Designing a minibinder for ribosomal protein eL33

Our target is the archaeal large ribosomal subunit protein eL33.

Target sequence: MKGIILNYARGKHNQRNHHMLIEIEGVKSREEASRFIGRKVIWKSKTGKKIMGKIVKPHGEKGVVRARFDIGLPGQALGDEVLIR

Starting minibinder: SELLAARLERPFAYYATMEDDEERDEGAEGLAEFLVPVIEGDLDPGERERFIRAVGEKIRPFLRVFEKRLERYRREGREEYVRVLERIIAAAR

Folding the sequences together gives this model.
């Protein structure tokens, strides 16, 4: 299963660069998105480095979720694919 | 490079159709915060110019957000980021 990284989660005072918004391919509703809570996500850099994370909750009413990654993703990850297991 | 710029299509499209103006602007602000350092620091000069143009084409609906970020960088004295943002905004117009 694949997703697209849309953005860092908004951090007003909180620098939550470990949290990302991910649009899940083929998922169109909050109800469908909620079924992914707890699943692992993997971002792979162009050099092959993997950064792991986990889906923590739905975001909004469509197929977007918030995922927490083990370390903050670089700006080059914006718009890139992730694998969802 | 060119692949990186193409990847931005979906993030900007997502926010461009968003009905909540405040959430839309906050999202665009987040994109601005993280894209400017990438352009300034991670791209060679030729790739930087192409990337700036690609970003400029996408940010027209969010010009006020990018202009606000530009003002912030000016207050902070971040001249390298100011130059990048000025070019992005110019490309959008």
């Amino acid at each position: 299963m694949k997703g697209i990284i849309l953005n860092y989660a908004r951090g007003k005072h909180n620098q939550r660069n470990h949290h990302m918004l991910i649009e899940i391919e083929g998922v169109k509703s909050r109800e469908e998105a909620s079924r992914f809570i707890g699943r692992k996500v993997i971002w792979k850099s162009k050099t092959g480095k993997k950064i792991m994370g986990k889906i923590v909750k739905p975001h909004g009413e469509k197929g977007v979720v918030r995922a927490r990654f083990d370390i903050g993703l670089p700006g080059q990850a914006l718009g890139d694919e992730v694998l969802i297991r | 490079s060119e692949l990186l710029a193409a990847r931005l299509e979906r993030p900007f499209a997502y926010y461009a159709t968003m009905e909540d103006d405040e959430e839309r602007d906050e999202g665009a602000e987040g994109l601005a915060e993280f894209l400017v350092p990438v352009i300034e620091g991670d791209l060679d000069p030729g790739e930087r110019e192409r990337f700036i143009r690609a970003v400029g084409e996408k940010i027209r609906p969010f010009l006020r957000v990018f202009e606000k970020r530009l003002e912030r960088y000016r207050r902070e004295g971040r001249e390298e980021y100011v130059r990048v943002l000025e070019r992005i905004i110019a490309a959008a117009r």

Every structure and binding effect here, however plausible, is computed rather than measured.

1. We begin with p.Arg10Leu/p.Pro45Glu. In helix 1, binder Arg10 lies against target Ile4 and forms a salt bridge with target Glu23; binder Pro45, in helix 3, has no stable contact. Evaluated for binding, the pair is predicted to hurt badly. No reliable pose emerges, perhaps because leucine cannot replace the charge pairing. The starting binder remains our best so far, the incumbent.

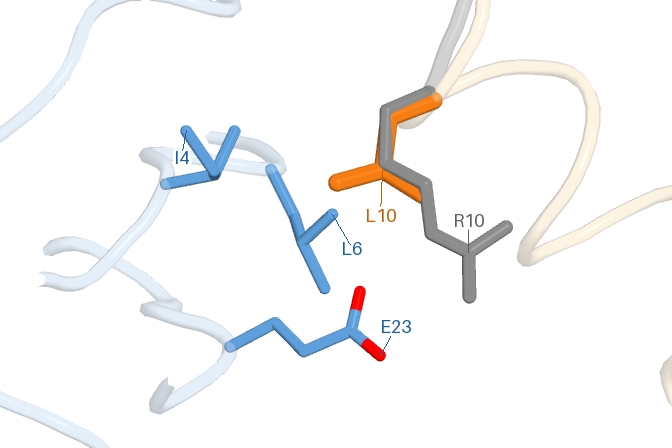
Binder p.Arg10Leu, with the old side chain gray, the new one orange, and target Ile4, Leu6 and Glu23 blue. The close-ups each come from a single predicted structure, whose polar contacts are dashed; the text goes by what most predictions agree on, which may be fewer bonds.

2. Next, p.Arg10Gln/p.Pro11Lys changes that same arginine and its neighbor, which rests on target Leu6 and Gly79. As far as predicted binding goes, this is highly detrimental. The binder cannot be placed with confidence. Losing the salt bridge or putting a charge against leucine could each be responsible.

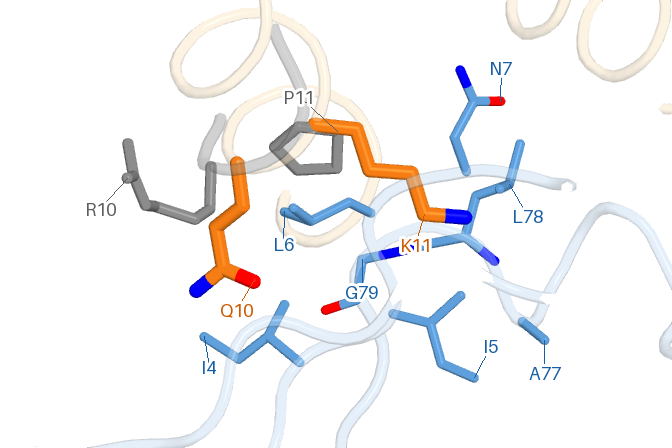
Binder p.Arg10Gln/p.Pro11Lys, laid onto the earlier pose, near target Ile4, Leu6 and Gly79.

3. Consider p.Arg7Pro/p.Leu31Tyr. Binder Arg7 touches target Gly79 and pairs with target Asp80; binder Leu31, in helix 2, meets target Asn7 and Leu78. For this variant, the modelled interface binds far worse. There is no trustworthy pose, but proline may disrupt helix 1, and tyrosine may be too bulky.

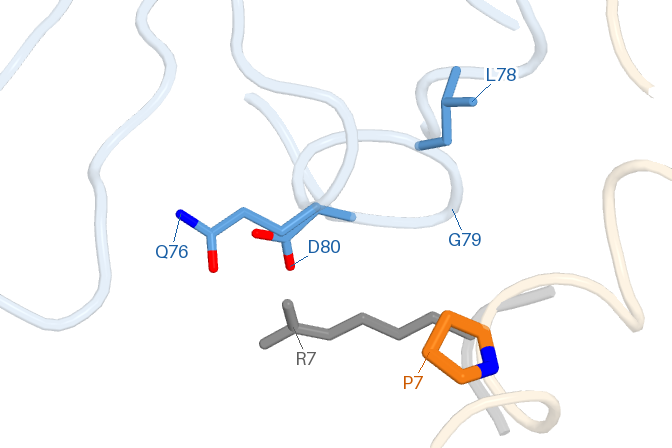
Binder p.Arg7Pro beside target Gln76, Leu78, Gly79 and Asp80.

4. In p.Arg7Lys/p.Phe62Met, the partner of target Asp80 changes along with a binder loop residue that has no steady contact. This binder is a stronger predicted hit than the incumbent, and takes its place. Binder Lys7 keeps the salt bridge and adds hydrogen bonds to the backbone of target Gln76 and Leu78. Binder Phe34 gains target Gly75, Gln76 and Leu78, while binder Leu31 and Val38 lose packing. The lysine's bonds plausibly help, though binder Met62, still without steady contact, may contribute.

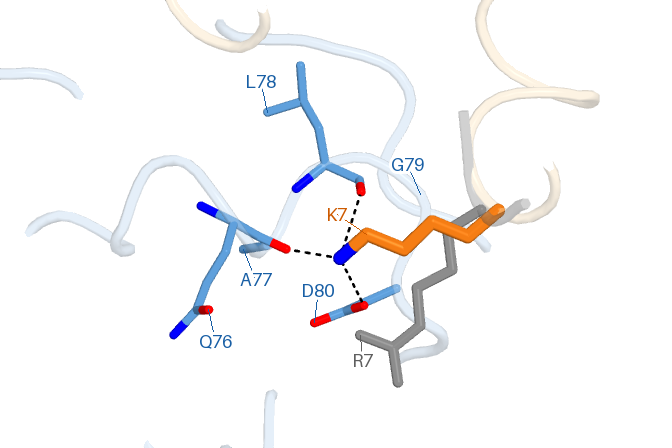
Binder p.Arg7Lys beside target Gln76 through Asp80.

5. Now take p.Tyr15Arg/p.Phe34Tyr. Binder Tyr15, in helix 1, touches and hydrogen-bonds to target Asn7; binder Phe34, in helix 2, covers target Gly75, Gln76 and Leu78. With these mutations, binding is expected to be severely compromised. No convincing pose results. An added hydroxyl may be costly to bury, or arginine may substitute poorly for the ring.

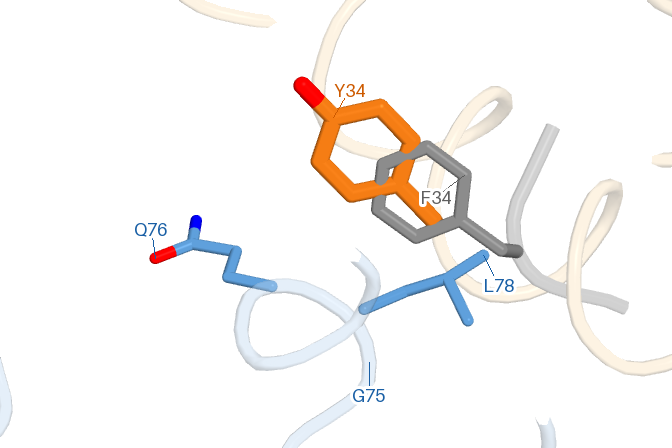
Binder p.Phe34Tyr with target Gly75, Gln76 and Leu78.

6. The design p.Tyr15Leu/p.Gly30Ala replaces the tyrosine on target Asn7 and a helix 2 glycine that grazes target Asn7, Tyr8, Arg10 and Leu78. Compared with the incumbent, it shows a loss of predicted affinity. Binder Ala30 meets target Tyr8, but binder Leu15 has no stable contact, and binder Gly27 loses its backbone hydrogen bond to target Asn7. The losses around that asparagine probably outweigh the new packing.

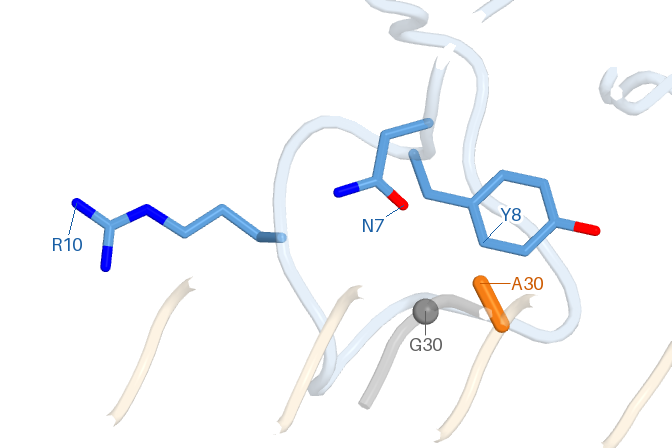
Binder p.Gly30Ala with target Asn7, Tyr8 and Arg10.

7. With p.Tyr15Gly/p.Glu33Arg, the same tyrosine changes alongside a helix 2 glutamate that pairs with target Arg10. On evaluation, these mutations hurt predicted binding. Binder Arg33 lies against target Tyr8 and hydrogen-bonds to target Asn17, but binder Gly15 holds nothing steadily, and binder Glu23 loses its bond to target His59. The missing salt bridge may matter, and glycine may loosen the helix.

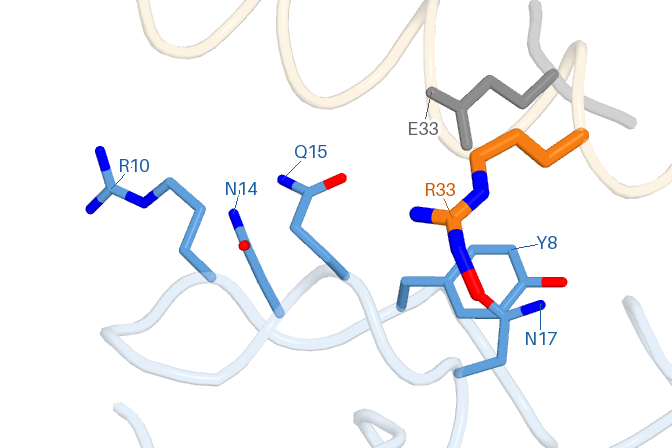
Binder p.Glu33Arg near target Tyr8, Arg10 and Asn17.

8. We turn to p.Tyr14Arg/p.Glu29Lys. Binder Tyr14, in helix 1, sits on target Leu6 and Val64; binder Glu29, in helix 2, brushes target Arg10. For computed binding, the combination is strongly detrimental. The pose is uncertain. Arginine probably suits that nonpolar patch poorly, and lysine may repel the target's arginine.

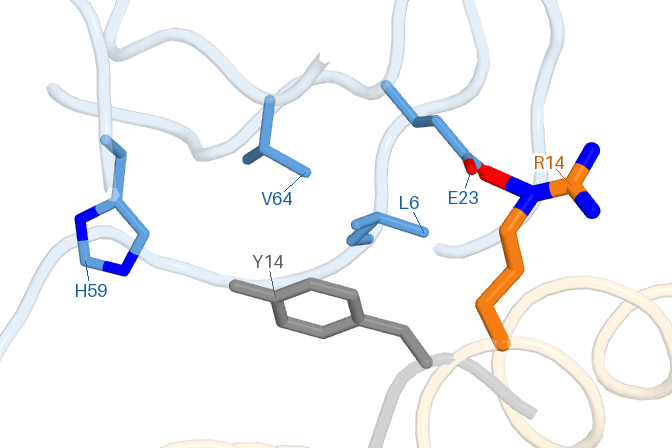
Binder p.Tyr14Arg near target Leu6, Glu23, His59 and Val64.

9. In p.Glu33Asp/p.Phe34Lys, the outgoing glutamate pairs with target Arg10, and the ring covers target Gly75, Gln76 and Leu78. The resulting interface is predicted to bind worse. Binder Asp33 makes no lasting contact, while binder Lys34 turns to target Tyr8 and Asn17. Aspartate may be too short for the salt bridge, and lysine seems a poor replacement for the ring's packing.

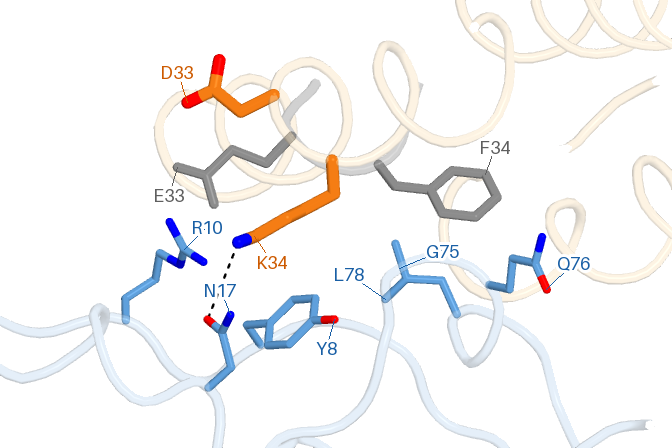
Binder p.Glu33Asp/p.Phe34Lys with target Tyr8, Arg10, Asn17 and Leu78.

10. Next comes p.Leu8Ile/p.Leu31Tyr. Binder Leu8, in helix 1, rests on target Leu78, while binder Leu31 now only skims target Asn7 and Leu78. This binder is a much weaker predicted hit than the incumbent. Binder Ile8 hardly reaches target Leu78, whereas binder Tyr31 presses against it and target Asn7. These contacts do not explain so large a drop.

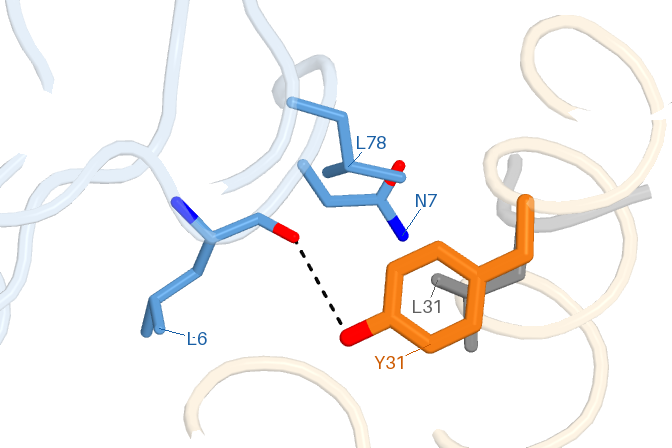
Binder p.Leu31Tyr beside target Leu6, Asn7 and Leu78.

11. The design p.Tyr15Asn/p.Phe34Ile replaces two binder rings, one on target Asn7 and one on target Gly75, Gln76 and Leu78. If both are swapped, the prediction is compromised binding. Yet binder Asn15 hydrogen-bonds to target Asn7 and the backbone of target Leu6, and binder Ile34 touches target Tyr8, Gly75 and Leu78. The cost may lie in losing broad aromatic surfaces, or binder Glu23's bond to target His59.

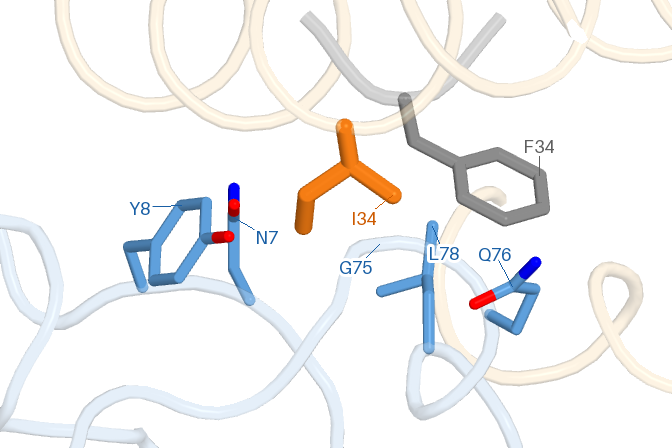
Binder p.Phe34Ile with target Tyr8, Gly75, Gln76 and Leu78.

12. Take p.Leu8Phe/p.Glu33Tyr, where the old leucine touches target Leu78 and the glutamate pairs with target Arg10. Relative to the incumbent, computed affinity falls. Binder Phe8 still touches target Leu78, and binder Tyr33 meets target Tyr8. However, target Arg10 loses both the salt bridge and its packing with binder Glu26, which may explain the decline.

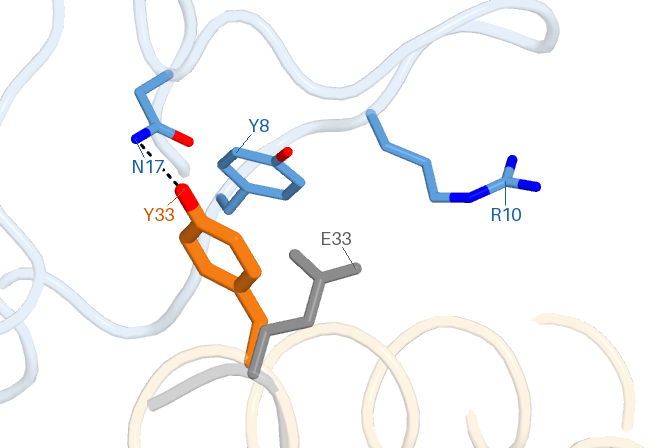
Binder p.Glu33Tyr near target Tyr8, Arg10 and Asn17.

13. With p.Tyr14Arg/p.Glu26Ala, the ring on target Leu6 and Val64 changes together with a helix 2 glutamate lying against target Arg10. The evaluation predicts that this greatly hurts binding. No dependable pose appears. Both designs carrying binder Arg14 behave this way, suggesting that the patch prefers a ring to a charge, although neither isolates the mutation.

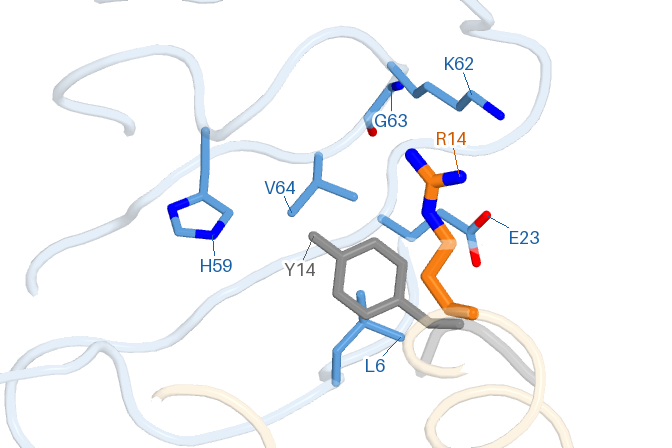
Binder p.Tyr14Arg with target Leu6, His59, Lys62 and Val64.

14. Now consider p.Leu8Ile/p.Val65Ala. Binder Leu8 touches target Leu78; binder Val65, in helix 4, has no stable contact. In terms of predicted binding, the pair is beneficial, and this design becomes the incumbent. Neither new residue steadily touches the target. Binder Tyr14 takes over the hydrogen bond to target His59 from binder Glu23, binder Glu33 gains target Tyr8, and binder Tyr15 releases target Asn7. The benefit may be indirect. It also points to the tyrosine as the likelier problem in design 10.

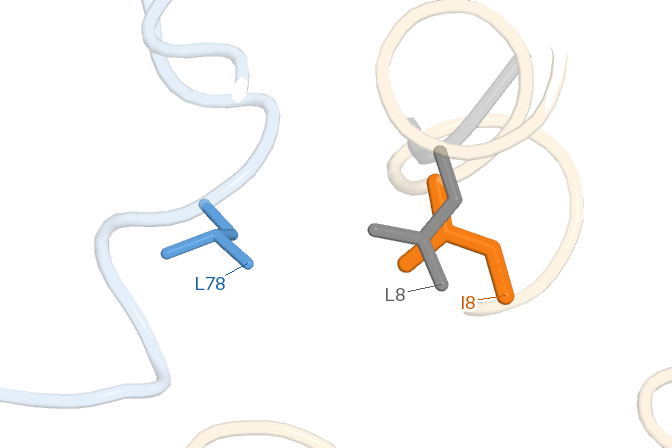
Binder p.Leu8Ile beside target Leu78.

15. In p.Gly27Gln/p.Gly30Pro, two helix 2 glycines change. The first makes a backbone hydrogen bond to target Asn7; the second grazes target Asn7, Tyr8 and Leu78. This variant's interface binds far worse in the model. Binder Gln27 adds a hydrogen bond to target Asn7, and binder Pro30 meets target Asn7 and Tyr8, but the pose shifts and contacts elsewhere rearrange. Added bulk, or proline distorting the helix, could be the cause.

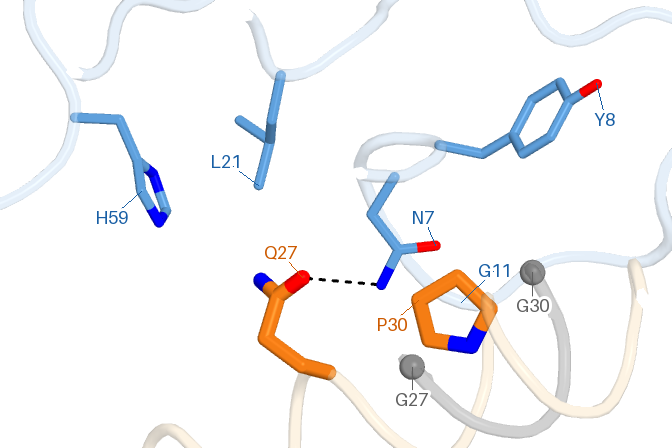
Binder p.Gly27Gln/p.Gly30Pro near target Asn7, Tyr8, Leu21 and His59.

16. We move to p.Glu26Gln/p.Glu29Ala. Binder Glu26 lies against target Arg10, and binder Glu29 now forms a salt bridge with target Arg16. This binder is a stronger computed hit than the incumbent, so both mutations carry forward. Binder Gln26 keeps the packing, while binder Ala29 gives up the bridge and merely brushes target Arg10. The contacts do not explain the gain, though alanine may stabilize the helix.

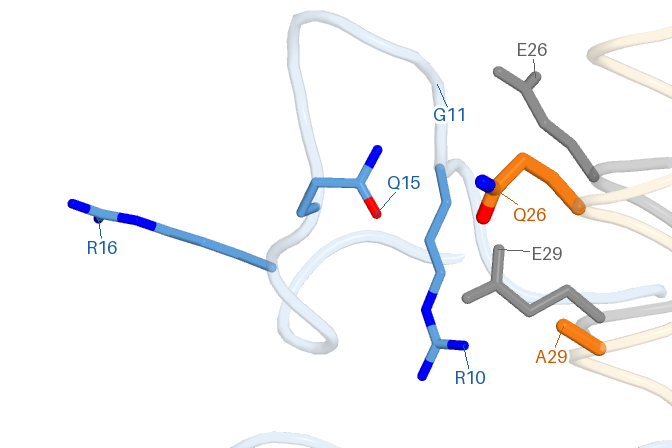
Binder p.Glu26Gln/p.Glu29Ala with target Arg10, Gly11, Gln15 and Arg16.

17. In p.Pro11Val/p.Leu31Tyr, the old proline sits on target Leu6 and Gly79, and the leucine skims target Asn7 and Leu78. With both replaced, we expect binding to be severely compromised. No reliable pose is found. Every design with binder Tyr31 fares far worse, which casts suspicion on its bulk, though valine may also fit poorly.

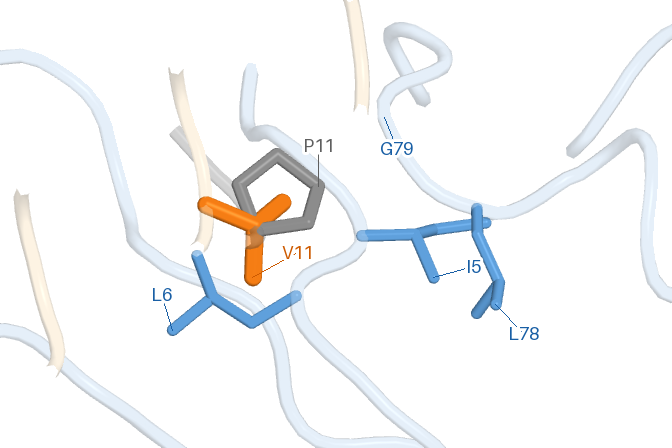
Binder p.Pro11Val beside target Ile5, Leu6, Leu78 and Gly79.

The best overall is design 16, carrying p.Arg7Lys/p.Leu8Ile/p.Glu26Gln/p.Glu29Ala/p.Phe62Met/p.Val65Ala. It is predicted to bind far better than the starting minibinder, through a confidently modelled interface.

Final sequence: SELLAAKIERPFAYYATMEDDEERDQGAAGLAEFLVPVIEGDLDPGERERFIRAVGEKIRPMLRAFEKRLERYRREGREEYVRVLERIIAAAR

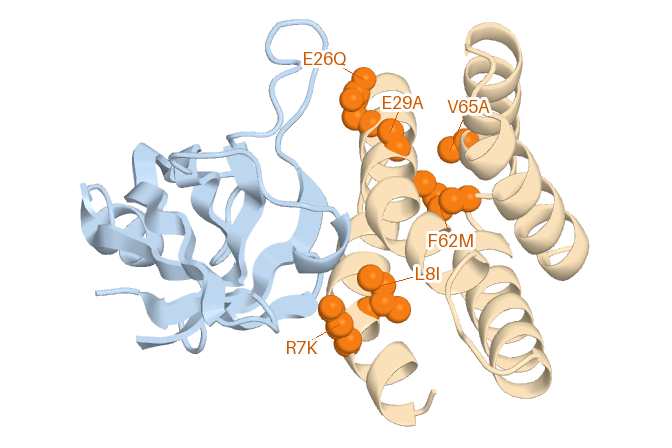
The final complex, with the target pale blue, the binder pale orange, and side chains that differ from the start as orange spheres.

So what does this target want? Because the mutations come in pairs, preferences at single positions are inferences. On binder helix 1, the predictions favor positive charges facing the target's acids: Lys7 for target Asp80 and nearby backbone, and Arg10 for target Glu23. They also favor a compact Pro11 on target Leu6 and Gly79, and an aromatic Tyr14 that covers target Leu6, Leu21 and Val64 while bonding to target His59.

On binder helix 2, they favor Gln26 against target Arg10, a small alanine at 29, and glycines at 27 and 30, close to target Asn7. Binder Glu33 lies against target Tyr8, and binder Phe34 supplies a nonpolar ring for target Gly75, Gln76 and Leu78.

The predictions argue against new helical prolines, positive charges at binder positions 11 and 14, tyrosine at 31, and replacing binder Tyr15, even though its contacts fade. Extra contacts alone do not ensure better predicted binding.